# Editing a minibinder against KefC

The target is the glutathione-regulated potassium-efflux system protein KefC from Dehalobacterium formicoaceticum, possibly a single domain of it: MKLFEKKKTDYTVIIGCGRFGSSLANALCNGGGVVLVIDRNNDAFSKIVAPSLYLGFTTLIGDATDIDVLREAQVEKATAVIVATNNDNTNIMIAQIVKELFKKERVIAKLNDTERECVYRKLGIDTISPAALFVKESCSWLSGAQEAVDV

The starting design is a 63-residue minibinder with four helices: GPEEEAEIMRNLLKDIGNDELLEAFEEVVKTSGPLLAILFAVENMSDEEYDAFVEYSKEYYAQ

Backbone model:
């Protein structure tokens, strides 16, 4: 047990329990950390199917644009906050609240519409876009295959 | 963990025959890791495919 005595336990807060948020929660379960998932709708949590009785996993019903919900989740203690509702503007607003009011720097917002990514990055908001991820990987593949020409 | 969830996704995509998404998923696994590949795949599958993925996950964790 001495290998783990002085390590900090990860505390990940996931805001939104749609496909992205629930899949992230499932992947993080049993990883030795704590996961809290916030969603306005209790029914959304049924998508979390990896050991639902895992002691480091919990849910909070609430609207994360409400500062009291974020305070209840103790987001300032989170090692990471992922904001993945279905609304890009909501995600950016919550990410800004988490960074500015709760002083949490490790926050990333899911962005469905990639046309605004440059603007949000200039505002200091880290974003992740599933569609842009595929394009980035395709471009990386093409560059590797034609290194002598494109370098 | 991410490796377990990625294996579930791989098996689903093979079983339903979505070879295009499977190929893209494996490329993301290779370049960005299993976690991001899972997140990419769930956002790019149909409602029916996603429901099947949830069912595969339920069966995996029920064992």
């Amino acid at each position: 047990m001495k290998l783990f005595e002085k390590k900090k336990t990860d505390y990940t807060v996931i805001i939104g329990c749609g496909r992205f948020g629930s899949s992230l929660a499932n992947a993080l379960c049993n990883g030795g950390g704590v996961v809290l998932v916030i969603d306005r709708n209790n029914d959304a949590f049924s998508k979390i199917v990896a050991p639902s009785l895992y002691l480091g996993f919990t849910t909070l019903i609430g609207d994360a644009t409400d500062i009291d919900v974020l305070r209840e989740a103790q987001v300032e203690k989170a090692t990471a906050v992922i904001v993945a509702t279905n609304n890009d503007n909501t995600n950016i607003m919550i990410a800004q609240i988490v960074k500015e009011l709760f002083k949490k720097e490790r926050v990333i917002a899911k962005l469905n519409d990639t046309e605004r990514e440059c603007v949000y990055r200039k505002l200091g908001i880290d974003t992740i876009s599933p569609a842009a991820l595929f394009v980035k990987e395709s471009c990386s593949w093409l560059s590797g295959a034609q290194e002598a020409v494109d370098v | 963990g991410p490796e377990e969830e990625a294996e579930i996704m791989r098996n689903l995509l093979k079983d339903i025959g979505n070879d295009e998404l499977l190929e893209a998923f494996e490329e993301v696994v290779k370049t960005s890791g299993p976690l991001l590949a899972i997140l990419f795949a769930v956002e790019n599958m149909s409602d029916e495919e996603y429901d099947a993925f949830v069912e595969y996950s339920k069966e995996y964790y029920a064992q």

The site on the target includes a helix carrying Arg19 through Ala27, a patch around Lys47 and Val49, a strand bearing Lys110, and the stretch from Pro130 to Glu137. Every structure and every effect on binding here is computed, not measured. Each round edits the parent, meaning the best binder so far.

## The Phe134 and Arg19 sides of the target

Q: Round 1 makes A24K, where the binder's alanine rests against target Phe134. Does it weaken or strengthen the predicted grip?

A: It strengthens it, and this becomes the parent. Lys24 meets the same ring. Its longer side chain may cover more of it, though the contacts alone don't explain the gain.

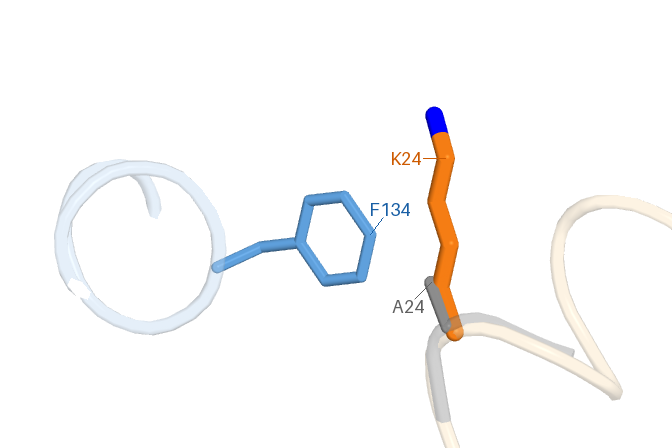
A24K beside target Phe134, with the old side chain gray, the new one orange and the target blue. Here and below, any dashes link polar atoms that lie close in one sampled model; the description keeps to bonds found in a majority of the models.

Q: The backbone of binder Met45, in a loop, hydrogen-bonds to target Arg19. Is round 2's M45A a neutral change?

A: No, it is predicted to be very detrimental, and the binder has no reliable placement. Alanine offers the same backbone, so that bond doesn't account for the loss.

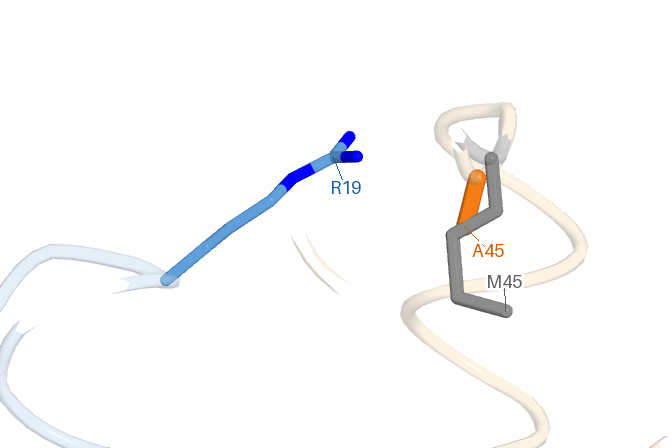
M45A laid onto the parent's pose, near target Arg19.

Q: Round 3 pairs K24N, beside target Phe134, with Y50H. Binder Tyr50 lies against target Arg19 and Lys47 and hydrogen-bonds to Ser22. Would dropping this pair mean missing a better binder?

A: No, predicted binding declines sharply, with no convincing complex. Both replacements are smaller and may offer too little nonpolar surface, but their effects can't be separated.

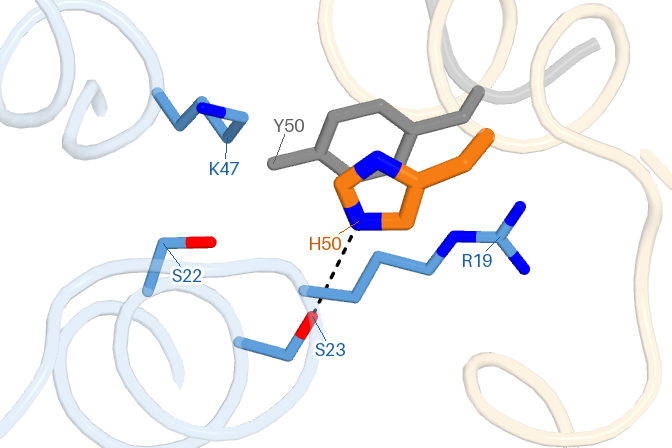
Y50H among target Arg19, Ser22, Ser23 and Lys47.

Q: Round 4 combines K24L, again at target Phe134, with S57W, whose serine grazes target Val49. Is the grip weaker or stronger?

A: Much weaker in the prediction, with the docking left uncertain. Tryptophan may crowd the space beside binder helix 4, or leucine may be a poor substitute for lysine.

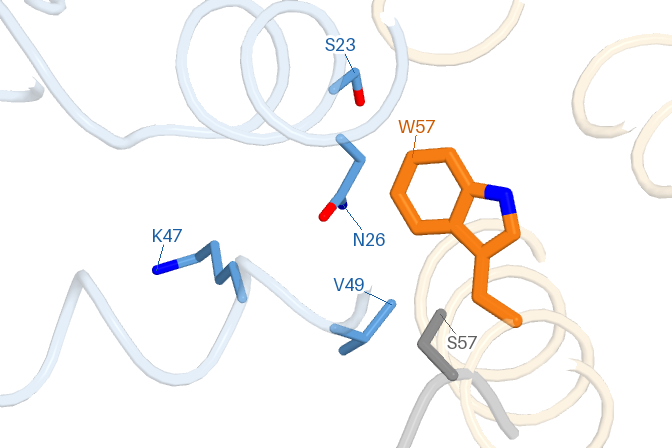
S57W near target Ser23, Asn26, Lys47 and Val49.

## Target Lys110 and the Phe20 helix

Q: Binder Glu43 forms a salt bridge with target Lys110 and touches Phe20 and Pro130. Round 5 makes E43K along with Y50D, replacing the ring against target Arg19 and Lys47. Is that neutral?

A: No, modelled binding suffers badly, and no clear arrangement emerges. Lysine would face another positive charge, while aspartate gives up the ring's broad surface. Either could be responsible.

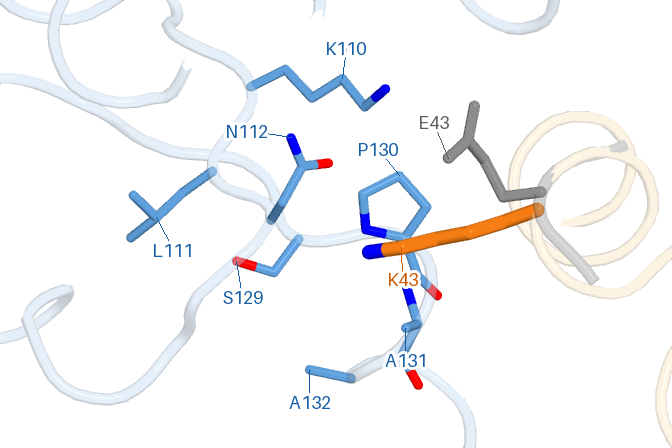
E43K laid onto the parent's pose, near target Lys110, Asn112, Pro130 and Ala131.

Q: Round 6 makes E5G in helix 1, where the glutamate leans on target Asn26 and Ala27. Would skipping it cost us a better binder?

A: No, expected binding falls steeply, and the binder's position becomes uncertain. Glycine removes the contacting side chain and tends to destabilize helices, and both effects plausibly matter.

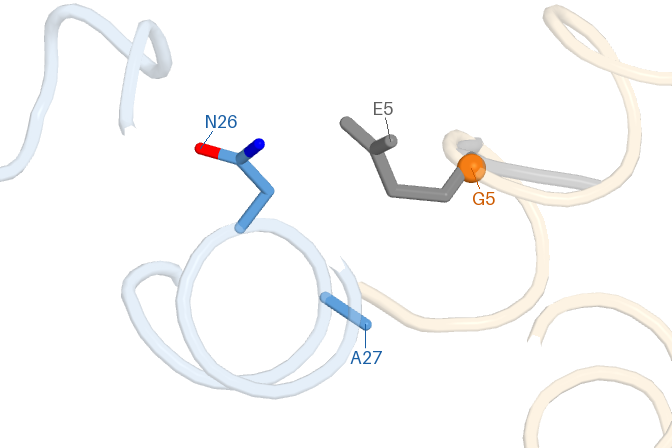
E5G laid onto the parent's pose, beside target Asn26 and Ala27.

Q: Round 7 edits helix 3 with L39Q, V42I and E43Q. The leucine nestles against target Phe20, Ser23 and Leu24, the valine meets target Arg19 and Ser23, and the glutamate pairs with target Lys110. Does the grip loosen or tighten?

A: It is predicted to loosen greatly, leaving no dependable fit. Likely causes are a polar amide in a greasy patch and a salt bridge stripped of its negative charge, though no edit is isolated.

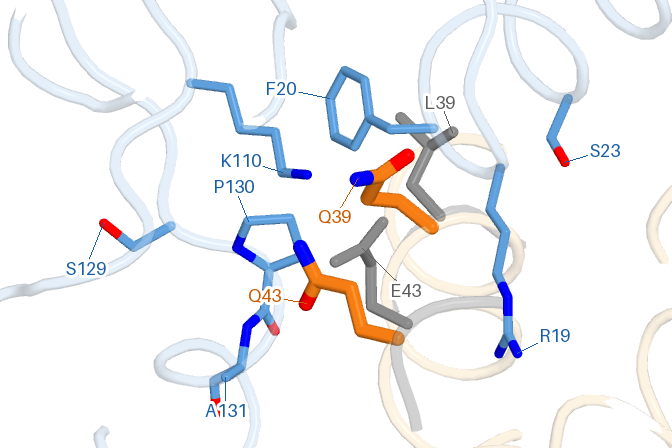
L39Q and E43Q laid onto the parent's pose, near target Arg19, Phe20, Ser23 and Lys110.

## The flanks at target Leu133 and Ala27

Q: Round 8 brings E27R, S32K and N44E. Binder Glu27 touches target Phe134 and sits near the like-charged Glu137. In this parent, Ser32 has no steady partner and Asn44 only brushes target Ala131. Is the trio neutral?

A: No, it is predicted to be beneficial, and all three edits join the parent. Binder Arg27 keeps the ring contact, Lys32 rests on target Leu133 and hydrogen-bonds to its backbone, and Glu44 remains marginal. Relieved repulsion and the new bond may both contribute.

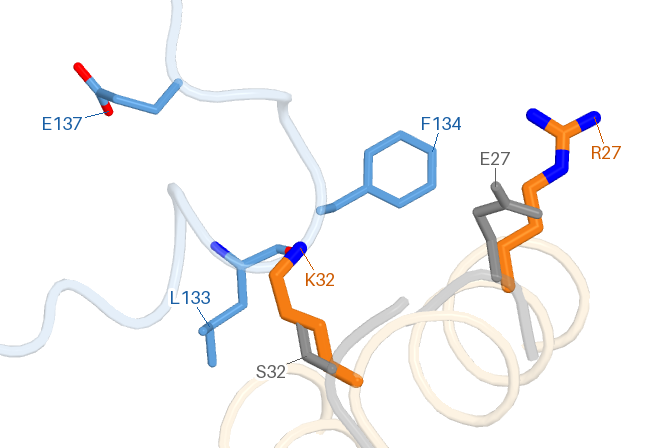
E27R and S32K beside target Leu133, Phe134 and Glu137.

Q: Round 9 makes P2M, F53A and S57F. The proline contacts target Ala27, while the phenylalanine and serine skim target Ser23 and Val49, respectively. Would leaving these out forfeit an improvement?

A: No, computed binding is far worse. Binder Met2 still reaches target Ala27, but Ala53 has no steady contact and Phe57 gains nothing. Binder Glu5 also loses target Asn26 and Ala27, suggesting that helix 1 shifts.

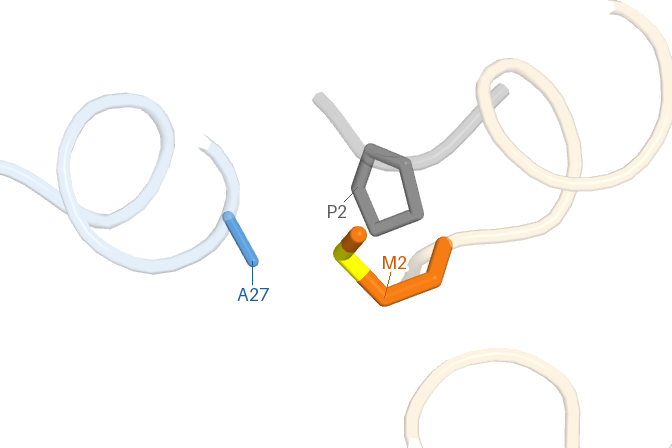
P2M next to target Ala27.

## Across the face, from target Pro130 to Val49

Q: Round 10 makes E43Y, at the salt bridge to target Lys110, and Y50L, at the ring against target Arg19 and Lys47. Do they weaken or strengthen the hold?

A: They greatly weaken the predicted hold, and no trustworthy complex results. Tyrosine can't supply the negative charge and leucine lacks a flat face, so both may hurt.

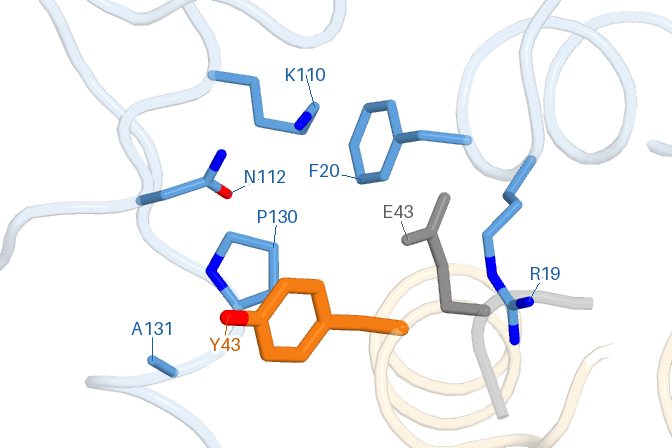
E43Y near target Phe20, Lys110, Pro130 and Ala131.

Q: Binder Val28, in helix 2, sits against target Leu133 and Phe134. Is round 11's V28I neutral for binding?

A: Yes, about neutral in the prediction, so the parent keeps valine. Isoleucine touches the same residues, and its extra carbon apparently adds little.

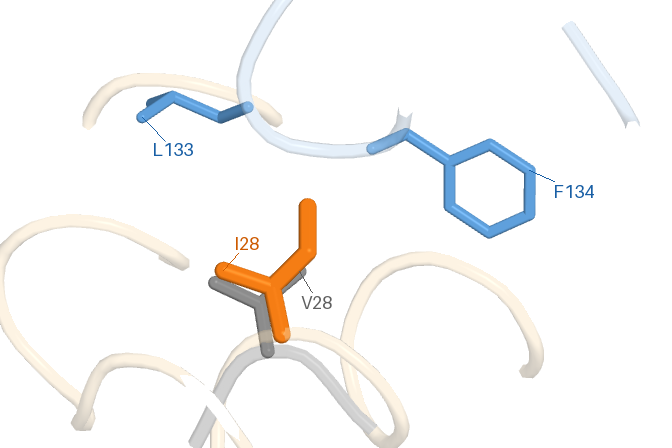
V28I against target Leu133 and Phe134.

Q: Round 12 combines G1F, D47G and Y50D. The glycine lightly touches target Ala27 and Cys29, the aspartate forms a salt bridge with target Arg19, and the tyrosine lies along that arginine. Would discarding this set lose a better binder?

A: No, predicted binding drops a long way, and the binder can't be placed with confidence. Taking both a charge partner and a ring from target Arg19 is a plausible cause, though G1F may contribute.

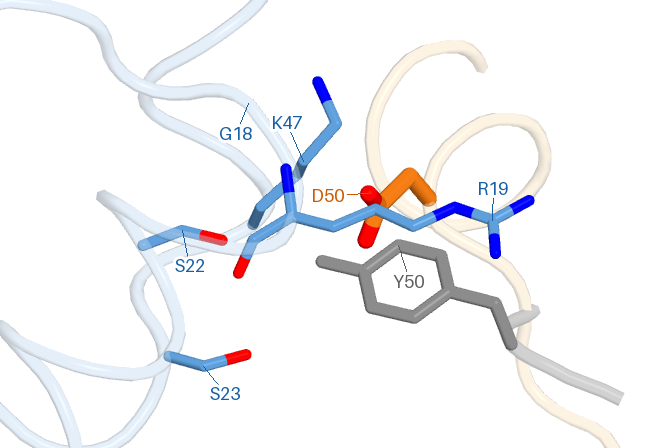
Y50D laid onto the parent's pose, near target Arg19, Ser22 and Lys47.

Q: Round 13 makes S46T and Y61W. Binder Ser46 just reaches target Arg19, and Tyr61 covers target Val49, Ala50 and Leu53. Which way does the grip move?

A: The modelled grip becomes much weaker. Binder Trp61 trades target Leu53 for Pro51. Farther away, binder Arg27 and Val28 lose target Phe134, and binder Leu36 loses target Leu133. The larger ring may tilt the whole binder, although S46T can't be ruled out.

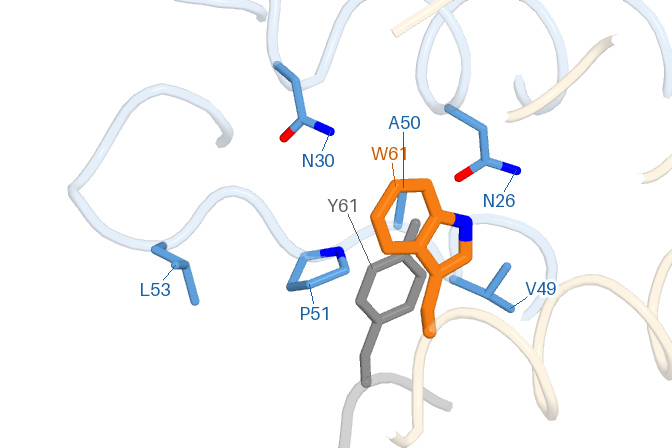
Y61W near target Val49, Ala50, Pro51 and Leu53.

Q: Round 14 pairs V28L, at the contact with target Leu133 and Phe134, with E43Y, at the contact with target Phe20, Lys110 and Pro130. Is the change neutral?

A: No, it is predicted to be strongly detrimental. Binder Tyr43 touches target Pro130 and Ala131, giving up Phe20 and the salt bridge. Binder Leu28 and Lys32 now meet target Glu137, while Leu28 and Phe40 are out of contact with target Leu133. This face seems to slide.

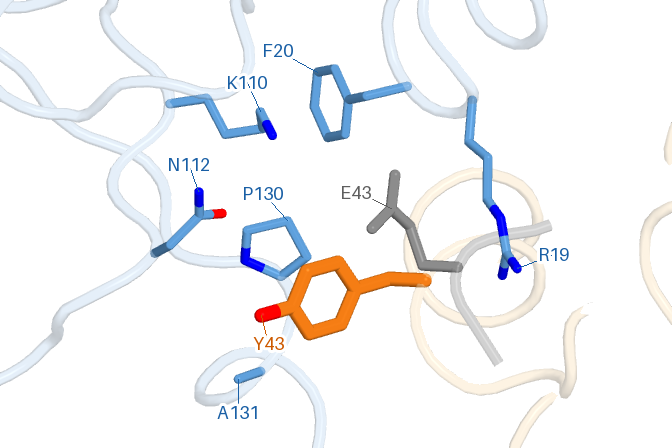
E43Y with target Arg19, Phe20, Lys110, Pro130 and Ala131.

## Binder helix 3 and its neighbors

Q: Round 15 makes L35A, V42I and E43D. The leucine touches target Leu24, the valine target Arg19 and Ser23, and the glutamate target Lys110. Would passing over them mean missing a better binder?

A: No, expected binding is far poorer, with no settled docking. Aspartate keeps the charge but may fall short of its partner, and alanine removes hydrophobic bulk. The share owed to V42I is unknown.

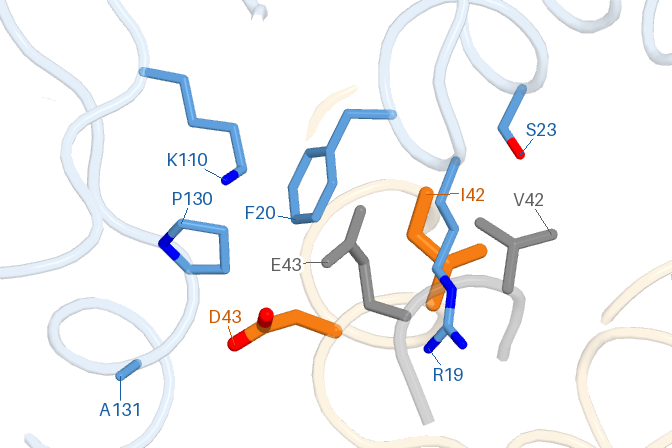
E43D and V42I near target Arg19, Phe20, Ser23 and Lys110.

Q: Round 16 brings P2W, L39D and F53S. Binder Pro2 meets target Ala27, Leu39 fits against target Phe20, Ser23 and Leu24, and Phe53 grazes target Ser23. Is the grip weakened or strengthened?

A: It is severely weakened in the prediction, and the binding geometry is unresolved. Burying aspartate against hydrophobic residues is probably costly, but the other edits could add to the damage.

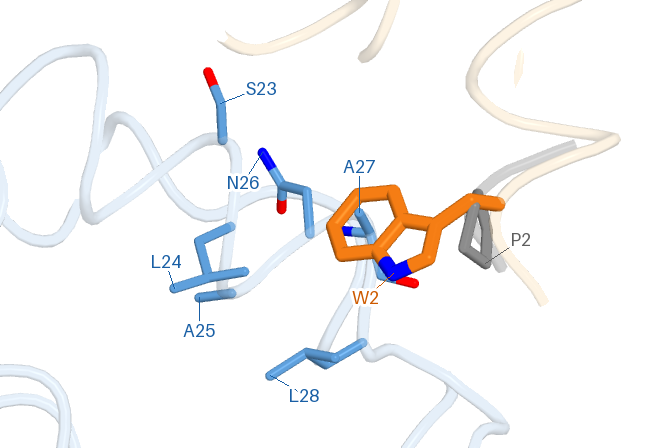
P2W laid onto the parent's pose, beside target Ser23 through Leu28.

Q: Round 17 makes E43Y alone, replacing the glutamate that meets target Phe20, Lys110 and Pro130. Is it neutral by itself?

A: No, it is highly detrimental to predicted binding. Binder Tyr43 again settles on target Pro130 and Ala131 without the salt bridge. Binder Lys24, Arg27 and Val28 all lose target Phe134, which binder Glu44 picks up. Binder Val28 meets target Glu137, and binder Lys32 nears the like-charged target Lys136. The glutamate appears to keep the face aligned, and this edit could suffice to explain the declines in rounds 10 and 14.

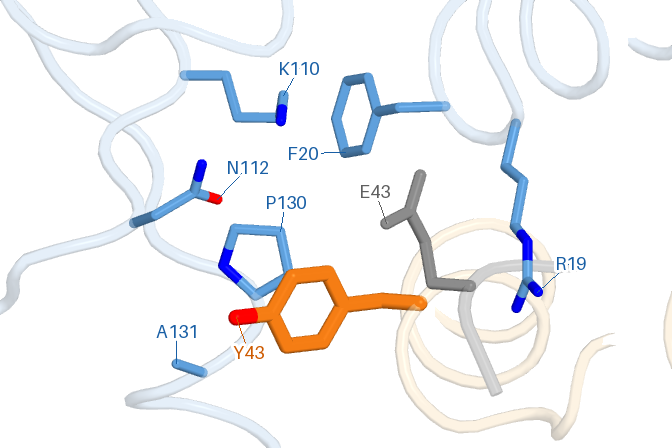
E43Y among target Phe20, Lys110, Asn112, Pro130 and Ala131.

Q: Round 18 combines M45A, at the backbone bond to target Arg19, with Y50F, whose tyrosine touches target Arg19 and Lys47 and hydrogen-bonds to Ser22. Would dropping the pair mean missing a better binder?

A: Yes, it is predicted to bind better, and both edits are kept. Binder Ala45 retains the backbone bond, and Phe50 keeps the ring contacts without the bond to target Ser22. Binder Glu43 gains a hydrogen bond to the backbone of target Phe20, perhaps reflecting a closer fit. M45A alone does badly on an earlier parent, so its effect seems to depend on context, and neither edit can take sole credit.

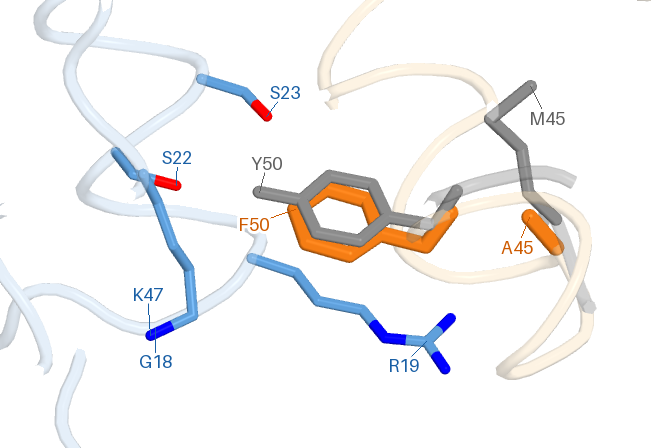
Y50F and M45A near target Arg19, Ser22, Ser23 and Lys47.

## The whole interface

The best design comes from round 18 and carries A24K, E27R, S32K, N44E, M45A and Y50F. It has a confidently modelled interface and is predicted to bind far better than the start.

Its sequence is: GPEEEAEIMRNLLKDIGNDELLEKFERVVKTKGPLLAILFAVEEASDEEFDAFVEYSKEYYAQ

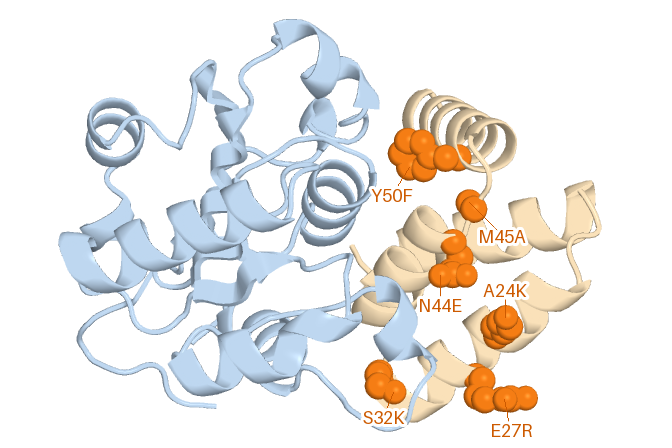
The final complex, with the target pale blue, the binder pale orange and side chains that differ from the start as orange spheres.

At the center, the predictions favor glutamate at binder position 43, paired with target Lys110. Tyrosine there hurts by itself, and lysine, glutamine and aspartate appear only in combinations that fare poorly. Nearby, they favor keeping binder Leu35, Leu39 and Val42 as a hydrophobic face against the target's Phe20 helix.

Around target Arg19, the favored arrangement is backbone hydrogen bonds from binder positions 42 and 45, a salt bridge from Asp47 and a six-membered aromatic ring at 50. That ring's hydroxyl is dispensable, at least alongside Ala45.

Toward target Leu133 and Phe134, the predictions favor long, positive side chains at binder positions 24, 27 and 32, though the last two are tested only within a group. Valine or isoleucine serves at 28. At the edges, they favor retaining binder Glu5 and Tyr61.

The clearest things to avoid are glycine at binder position 5 and tyrosine at 43. On the weaker evidence of combined edits, the predictions also disfavor polar residues at 39, histidine, aspartate or leucine at 50, and extra bulk at 57 or 61.